Substitutions in an antibody Fv designed against ribosomal silencing factor RsfS

Target, RsfS from a Verrucomicrobiota bacterium (residues unprefixed): MSLEGLELARRCHAFADSKKASEPVLLDLRALGGASDFFLIVSGDSEPHLKAIAGEVERGVREECGRRPFRVSGNSASQWVILDYGDVLVHVMHTQKRRFYRLEDLWGDAARLEVG

Starting Fv (heavy and light chains prefixed H: and L:, each numbered sequentially): VH: QVQLVQSGAEVKKPGASVKVSCKASGYTFTNYFIHWVRQAPGQGLEWMGYIKPKDGDTKYAQNFQDRVTMTRDTSISTAYMELSRLRSDDTAVYYCARNLPGVLPGTMAYWGQGTTVTVSS VL: DIVMSQSPSSLSASVGDRVTITCKSSQSDDDDDNNPLALAWYQQKPGKSPKLLIYWASFRASGVPDRFSGSGSGTDFTLTISSLQPEDFATYYCQQASQYGTFGQGTKLEIK

Predicted starting complex, target first:
């Protein structure tokens, strides 16, 4: 059984949380016609931590939700990784980059949802 | 139905100022950045700066910093760009543009129709 | 400030051709070095406002045909049109899309 949408996004958060990802934000973009239906944004504090978070999300979603990302953009060395599942984008960012780009201030009219 | 509707064409003499407006509709004006970009005839796109309408914070491109002022009126969802001490090489089409939600602030998904400013003697 | 350099400045091609346009960013601030996601591509037809094609280096904007693809990382980026269509003759701009919005000088794609 393949999970989709909001349910998938919340499972992605649970996998990221199991690796101690911080500052989770879940955005609902469906009303805005954006890049995806949902964004999950989480943070780590080192390149190995980002790799662990992104790896666990990929593993967990593959093994427990039957999904693979259409693509993975960025990497832990660039301190910003996007796991693109189509309906869900998972952003795994170093805390410094997250603050530098102020992404949470750029969500426009997106609704912030509870992560779980 | 995001729309950015700009004010009409302007003809100015060297040394004057021009103020172009950009009226936004179809979204919450204070939740997005407004960029200004110009394009001289036959030339490329030139970023001039942005304004954050929520608090009026601005960032200007270095070569415009002495001459440009970007403002907004949140009560009418309108952004303004004023360029002073005009020269003939300021002749261009001036665009306003709004960022895409959930993407970097410089990503410009919605554009106004452009305002032609002609500076001639 | 970051400088964006596009290559070539113009090219001629036929319908059906594969076209590649490149963009190189200068190195600038130490915190933003080599961020592969800070790059966007735009298409502009004469007399029209620019249209966003690609953001985050490789993500197609809504409604953009899948013959358009973006790739690259660090300072080197490409836009590829896999099978050129008549409506693709336009000028293309890359842009550093973080805080500054800096554009490349453009690449004009003309019908041969």
């Amino acid at each position: 059984m393949s999970l989709e949408g909001l349910e998938l996004a919340r499972r992605c958060h649970a996998f990221a949380d199991s690796k101690k990802a911080s500052e989770p934000v879940l955005l609902d973009l469906r009303a805005l016609g954006g890049a995806s239906d949902f964004f999950l944004i989480v943070s780590g504090d080192s390149e190995p931590h980002l790799k662990a978070i992104a790896g666990e999300v990929e593993r967990g979603v593959r093994e427990e939700c039957g999904r693979r990302p259409f693509r993975v953009s960025g990497n832990s060395a660039s301190q910003w990784v996007i796991l693109d599942y189509g309906d869900v984008l998972v952003h795994v960012m170093h805390t410094q980059k997250r603050r530098f780009y102020r992404l949470e201030d750029l969500w426009g009219d997106a609704a912030r949802l509870e992560v779980g | 139905q995001v729309q950015l509707v700009q004010s009409g064409a302007e003809v100015k003499k060297p040394g004057a100022s021009v103020k172009v407006s950009c009226k936004a509709s179809g979204y919450t004006f204070t939740n997005y950045f407004i960029h200004w970009v110009r394009q001289a005839p036959g030339q490329g796109l030139e970023w001039m700066g942005y304004i954050k309408p929520k608090d009026g914070d601005t960032k200007y491109a270095q070569n415009f910093q002495d001459r440009v002022t970007m403002t907004r009126d949140t009560s009418i969802s309108t952004a303004y760009m004023e360029l002073s001490r005009l020269r003939s090489d300021d002749t261009a089409v001036y665009y306003c543009a709004r960022n895409l939600p959930g993407v970097l602030p410089g990503t410009m998904a919605y554009w106004g129709q452009g305002t032609t400013v002609t500076v001639s003697s | 400030d970051i400088v964006m350099s596009q290559s070539p400045s113009s090219l001629s091609a036929s319908v059906g051709d594969r076209v590649t346009i490149t963009c190189k960013s200068s190195q600038s601030d130490d915190d933003d070095d080599n961020n592969p996601l800070a790059l966007a591509w735009y298409q502009q037809k004469p007399g029209k406002s620019p249209k966003l094609l690609i953001y985050w280096a490789s993500f197609r904007a809504s409604g953009v045909p899948d013959r358009f693809s973006g790739s690259g990382s660090g300072t080197d980026f490409t836009l590829t049109i896999s099978s050129l269509q008549p409506e693709d003759f336009a000028t293309y701009y890359c842009q550093q899309a973080s805080q500054y919005g800096t554009f490349g000088q453009g690449t004009k794609l003309e019908i041969k």

All structures and effects on binding described here were computed, and none was measured.

Round 1. T to N at position H:28, in CDR-H1, left predicted binding about the same. Threonine had hydrogen-bonded to target D109, whereas asparagine only grazed it, suggesting that this contact mattered little. The starting design remained the parent, the best design so far.

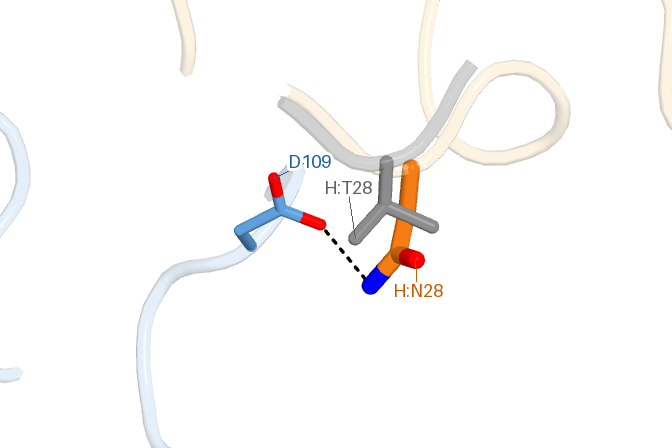
T to N at position H:28 beside target D109, with the old side chain gray, the new one orange and target residues blue. These views use one predicted model apiece and draw its polar contacts as dashes; the text counts only contacts that most of the models share.

Round 2. G to E at position H:102, in CDR-H3, gave a far poorer predicted binder and was discarded. Glutamate lay against target L29 and F39, but glycine's main-chain hydrogen bond with L106 was gone. That loss and the placing of a charge among nonpolar side chains probably both contributed.

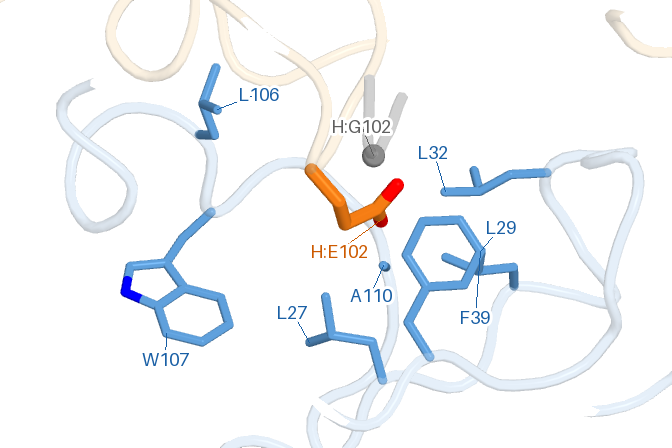
G to E at position H:102, with target L29, F39, L106 and W107.

Round 3. V to A at position H:103, in CDR-H3, was predicted to weaken binding and was not kept. Both residues only brushed target L106 and W107, so the local contacts did not explain the result. Elsewhere, L:Q99 lost its hydrogen bond to the F100 backbone.

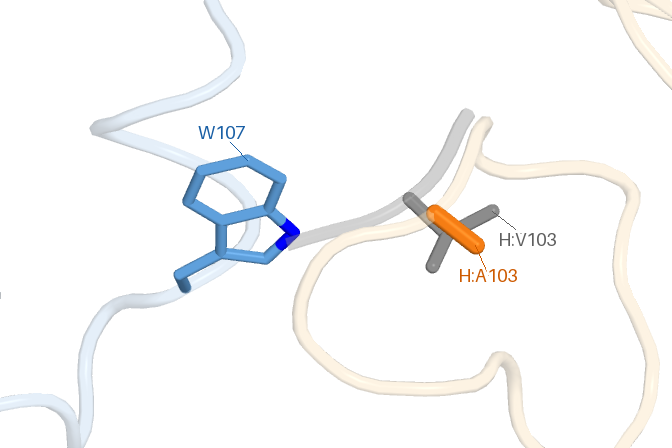
V to A at position H:103, with target W107.

Round 4. P to M at position L:36, in CDR-L1, came out far behind in the prediction and was dropped. Proline had rested against target S78, while methionine found no stable contact. L:D32 also lost its salt bridge to K97 and its contact with F100, and L:S98 separated from Y101. The rigid proline may have held the loop in a shape that supported these interactions.

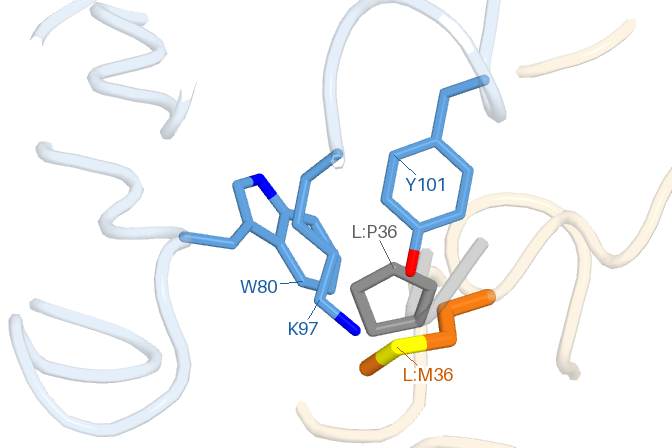
P to M at position L:36, with the old binder overlaid on the new pose and target W80, K97 and Y101 shown.

Round 5. G to L at position H:102 made little difference to predicted binding, so the parent stood. Leucine retained the main-chain bond with target L106 and nestled against L27, L29, F39 and W107, while other heavy-chain residues gained contacts with R102 and D105. The site thus seemed to tolerate nonpolar bulk better than glutamate's charge, although the added contacts brought no clear benefit.

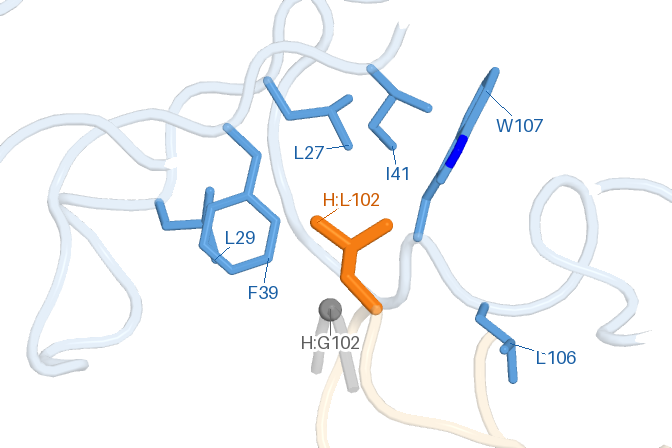
G to L at position H:102, with target L27, L29, F39, L106 and W107.

Round 6. K to Y at position H:52, in CDR-H2, was predicted to strengthen binding and was carried forward. Lysine had sat near target R102, another positive charge, whereas tyrosine lay against D105. R102 gained a hydrogen bond with H:Y50 and a salt bridge with H:D57, and H:F33 reached D105. Relief of the repulsion plausibly let the loop engage R102, outweighing the loss of the salt bridge between L:D32 and K97.

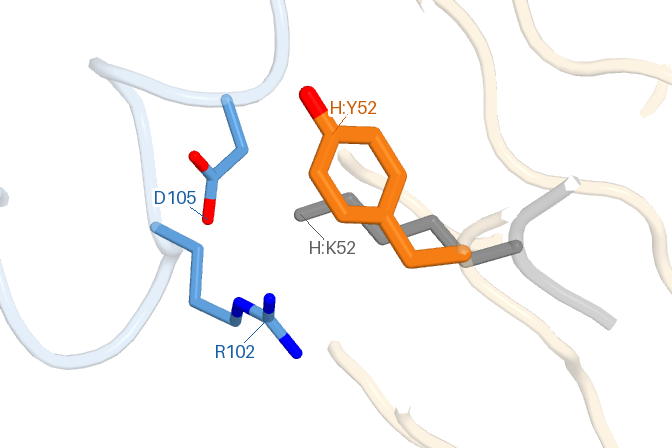
K to Y at position H:52, with target R102 and D105.

Round 7. With W to T at position L:56, in CDR-L2, the design was expected to be a much weaker binder and was set aside. Tryptophan had covered target F39, W80, I82, L89 and H91, a largely hydrophobic patch on the strands. Threonine merely skimmed S73 and I82 and was probably too small for this surface. New salt bridges to R102 and K97 elsewhere did not compensate.

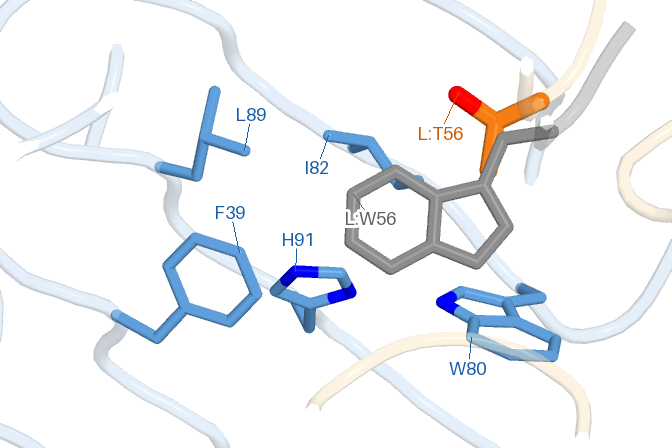
W to T at position L:56, with target F39, W80, I82, L89 and H91.

Round 8. S to H at position L:58, in CDR-L2, came out about level with the parent in the prediction and was not adopted. Histidine hydrogen-bonded to target R71 and leaned against it, but lacked serine's backbone bond to that residue. L:F59 lost contact with R71 while L:N35 gained contact with W80, so the changes may have cancelled out.

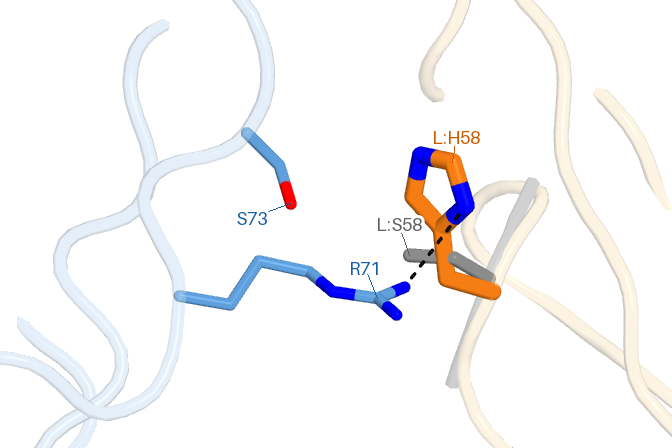
S to H at position L:58, with target R71 and S73.

Round 9. L to S at position H:104, in CDR-H3, made the design less likely to bind, by the model, and leucine was retained. It had contacted the aromatic target residues W80 and Y101, whereas the small, polar serine scarcely reached Y101 and L106. The lost hydrophobic packing apparently mattered more than a regained salt bridge between L:D32 and K97.

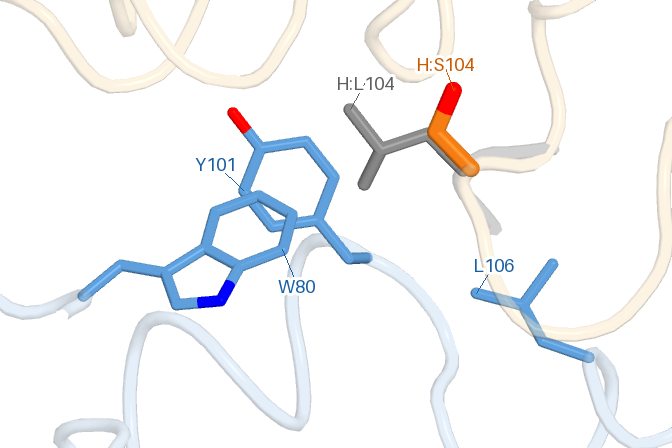
L to S at position H:104, with target W80, Y101 and L106.

Round 10. P to V at position H:101, in CDR-H3, gave a better predicted binder, which became the parent. Valine kept proline's contacts with target L29 and L32 and added W107, and H:N31 gained a hydrogen bond to the G108 backbone. The branched side chain may have fitted this nonpolar cluster better, or removing proline may have let the loop adjust.

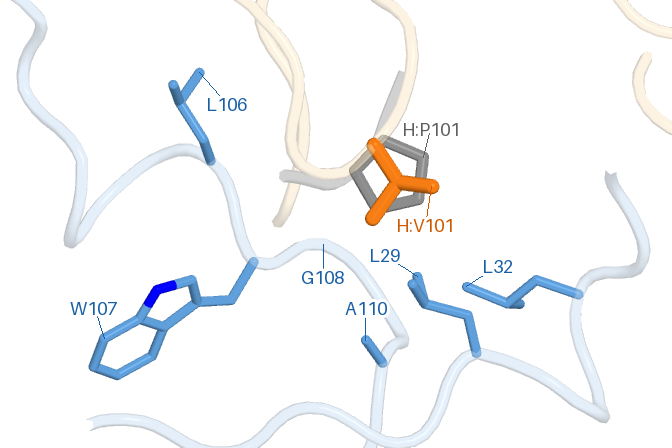
P to V at position H:101, with target L29, L32, W107 and G108.

Round 11. After N to H at position H:31, in CDR-H1, predicted binding was essentially unchanged, and the parent was kept. Histidine reproduced asparagine's contact with target G108 and its hydrogen bonds to D109 and the G108 backbone. Either polar side chain appeared able to fill this role.

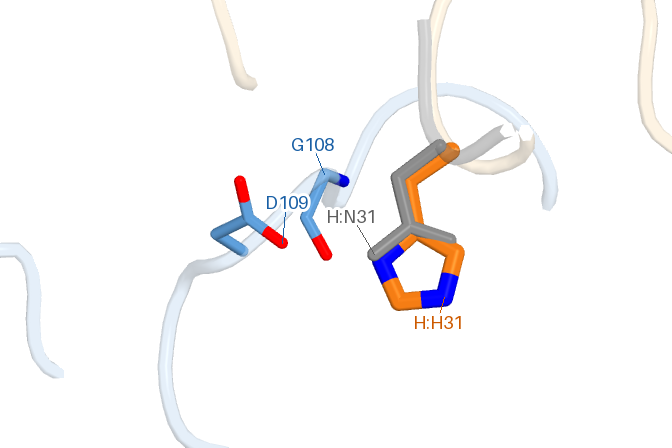
N to H at position H:31, with target G108 and D109.

Round 12. F to L at position H:33, in CDR-H1, came out behind in the prediction and was rejected. Phenylalanine had spanned target R102, D105 and L106, but leucine reached only L106. Hydrogen bonds from H:N31 to G108 and from H:G102 to L106 also disappeared, though H:Y52 gained one to the D105 backbone. The breadth of the ring seemed to matter beyond hydrophobicity alone.

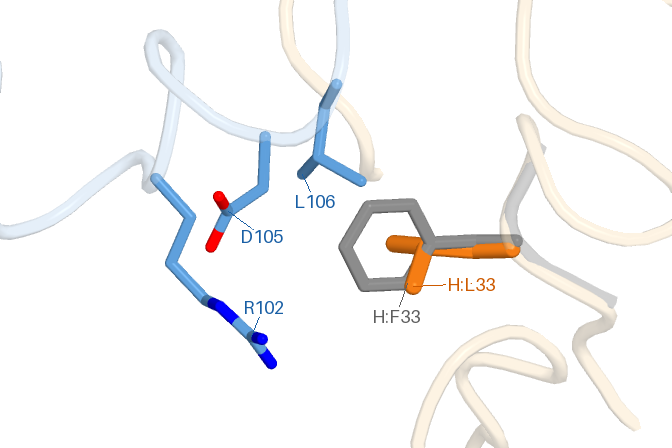
F to L at position H:33, with target R102, D105 and L106.

Round 13. L to E at position L:37, in CDR-L1, was predicted to weaken binding greatly and was discarded. Leucine had sat against target S73, G74, W80 and I82. Glutamate still met S73 and I82 and hydrogen-bonded to the G74 backbone, but lost W80, while L:D33 disengaged from K97 and F100. A carboxylate was probably ill suited to this partly nonpolar site.

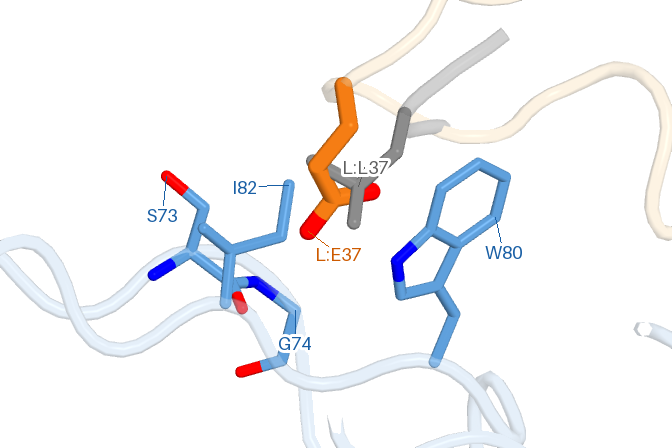
L to E at position L:37, with target S73, G74, W80 and I82.

Round 14. L to V at position L:37 yielded a far poorer predicted binder, so leucine stayed. The shorter valine held target W80 and I82 but not S73 or G74, and L:D33 lost interactions with K97, F100 and Y101. Together with the glutamate result, this suggested that the site needed both leucine's reach and its nonpolar character.

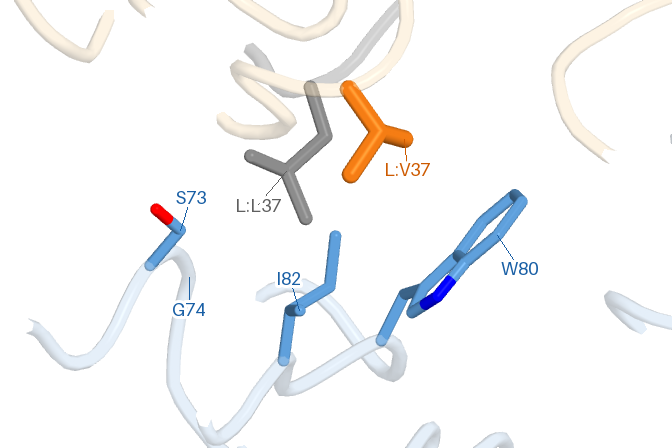
L to V at position L:37, with target S73, G74, W80 and I82.

Round 15. G to H at position H:106, in CDR-H3, came out ahead in the prediction, and the substitution was kept. Neither residue made a lasting contact with the target, but nearby H:V103 now packed against target W80, H91 and M93. The benefit was probably indirect, with the replacement of a flexible glycine favoring a loop shape that brought this valine onto the strands.

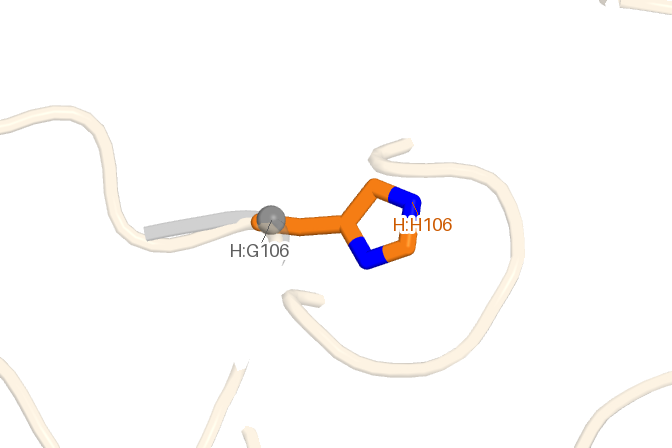
G to H at position H:106, with no target residue near enough to be drawn.

Round 16. D to Q at position H:57, in CDR-H2, was expected to give a weaker binder and was not retained. The salt bridge with target R102 gave way to a hydrogen bond, and H:V103 lost its contacts with W80, H91 and M93, although L:D32 gained one with F100. A negative charge seemed the better partner for the arginine, but the change in CDR-H3 may also have contributed.

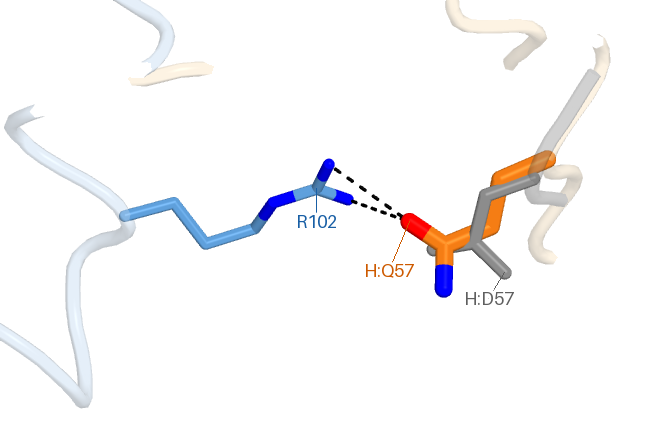
D to Q at position H:57, with target R102.

The best design overall combined K to Y at position H:52, P to V at position H:101 and G to H at position H:106. It was a far better predicted binder than the starting Fv, and its interface was modelled with confidence.

Final Fv: VH: QVQLVQSGAEVKKPGASVKVSCKASGYTFTNYFIHWVRQAPGQGLEWMGYIYPKDGDTKYAQNFQDRVTMTRDTSISTAYMELSRLRSDDTAVYYCARNLVGVLPHTMAYWGQGTTVTVSS VL: DIVMSQSPSSLSASVGDRVTITCKSSQSDDDDDNNPLALAWYQQKPGKSPKLLIYWASFRASGVPDRFSGSGSGTDFTLTISSLQPEDFATYYCQQASQYGTFGQGTKLEIK

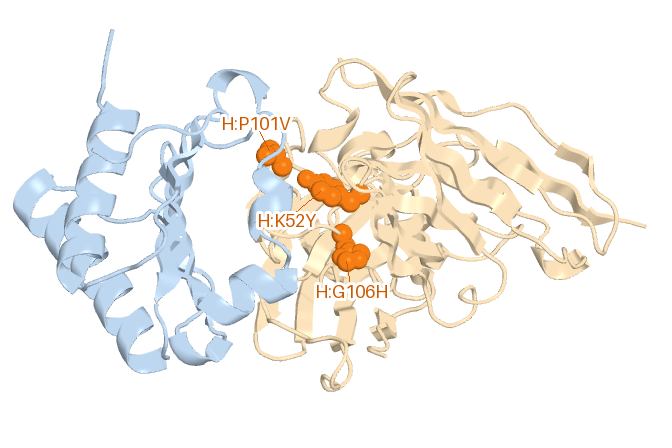
The final complex, with the target pale blue, the binder pale orange and side chains that differ from the start as orange spheres.

The predictions favored substantial nonpolar side chains over the target surface around W80: tryptophan at L:56 and leucine at L:37 and H:104. They also favored valine at H:103, and valine at H:101 against L29, L32 and W107. Around target R102 and D105, they preferred aromatic rings at H:33 and H:52 and a negative charge at H:57. Proline at L:36 and histidine at H:106 appeared to help by shaping their loops, while H:28, H:31 and L:58 tolerated the polar alternatives tried. By the model, the features to avoid were a positive charge beside R102, glutamate at H:102 or L:37, and smaller side chains at the main packing positions.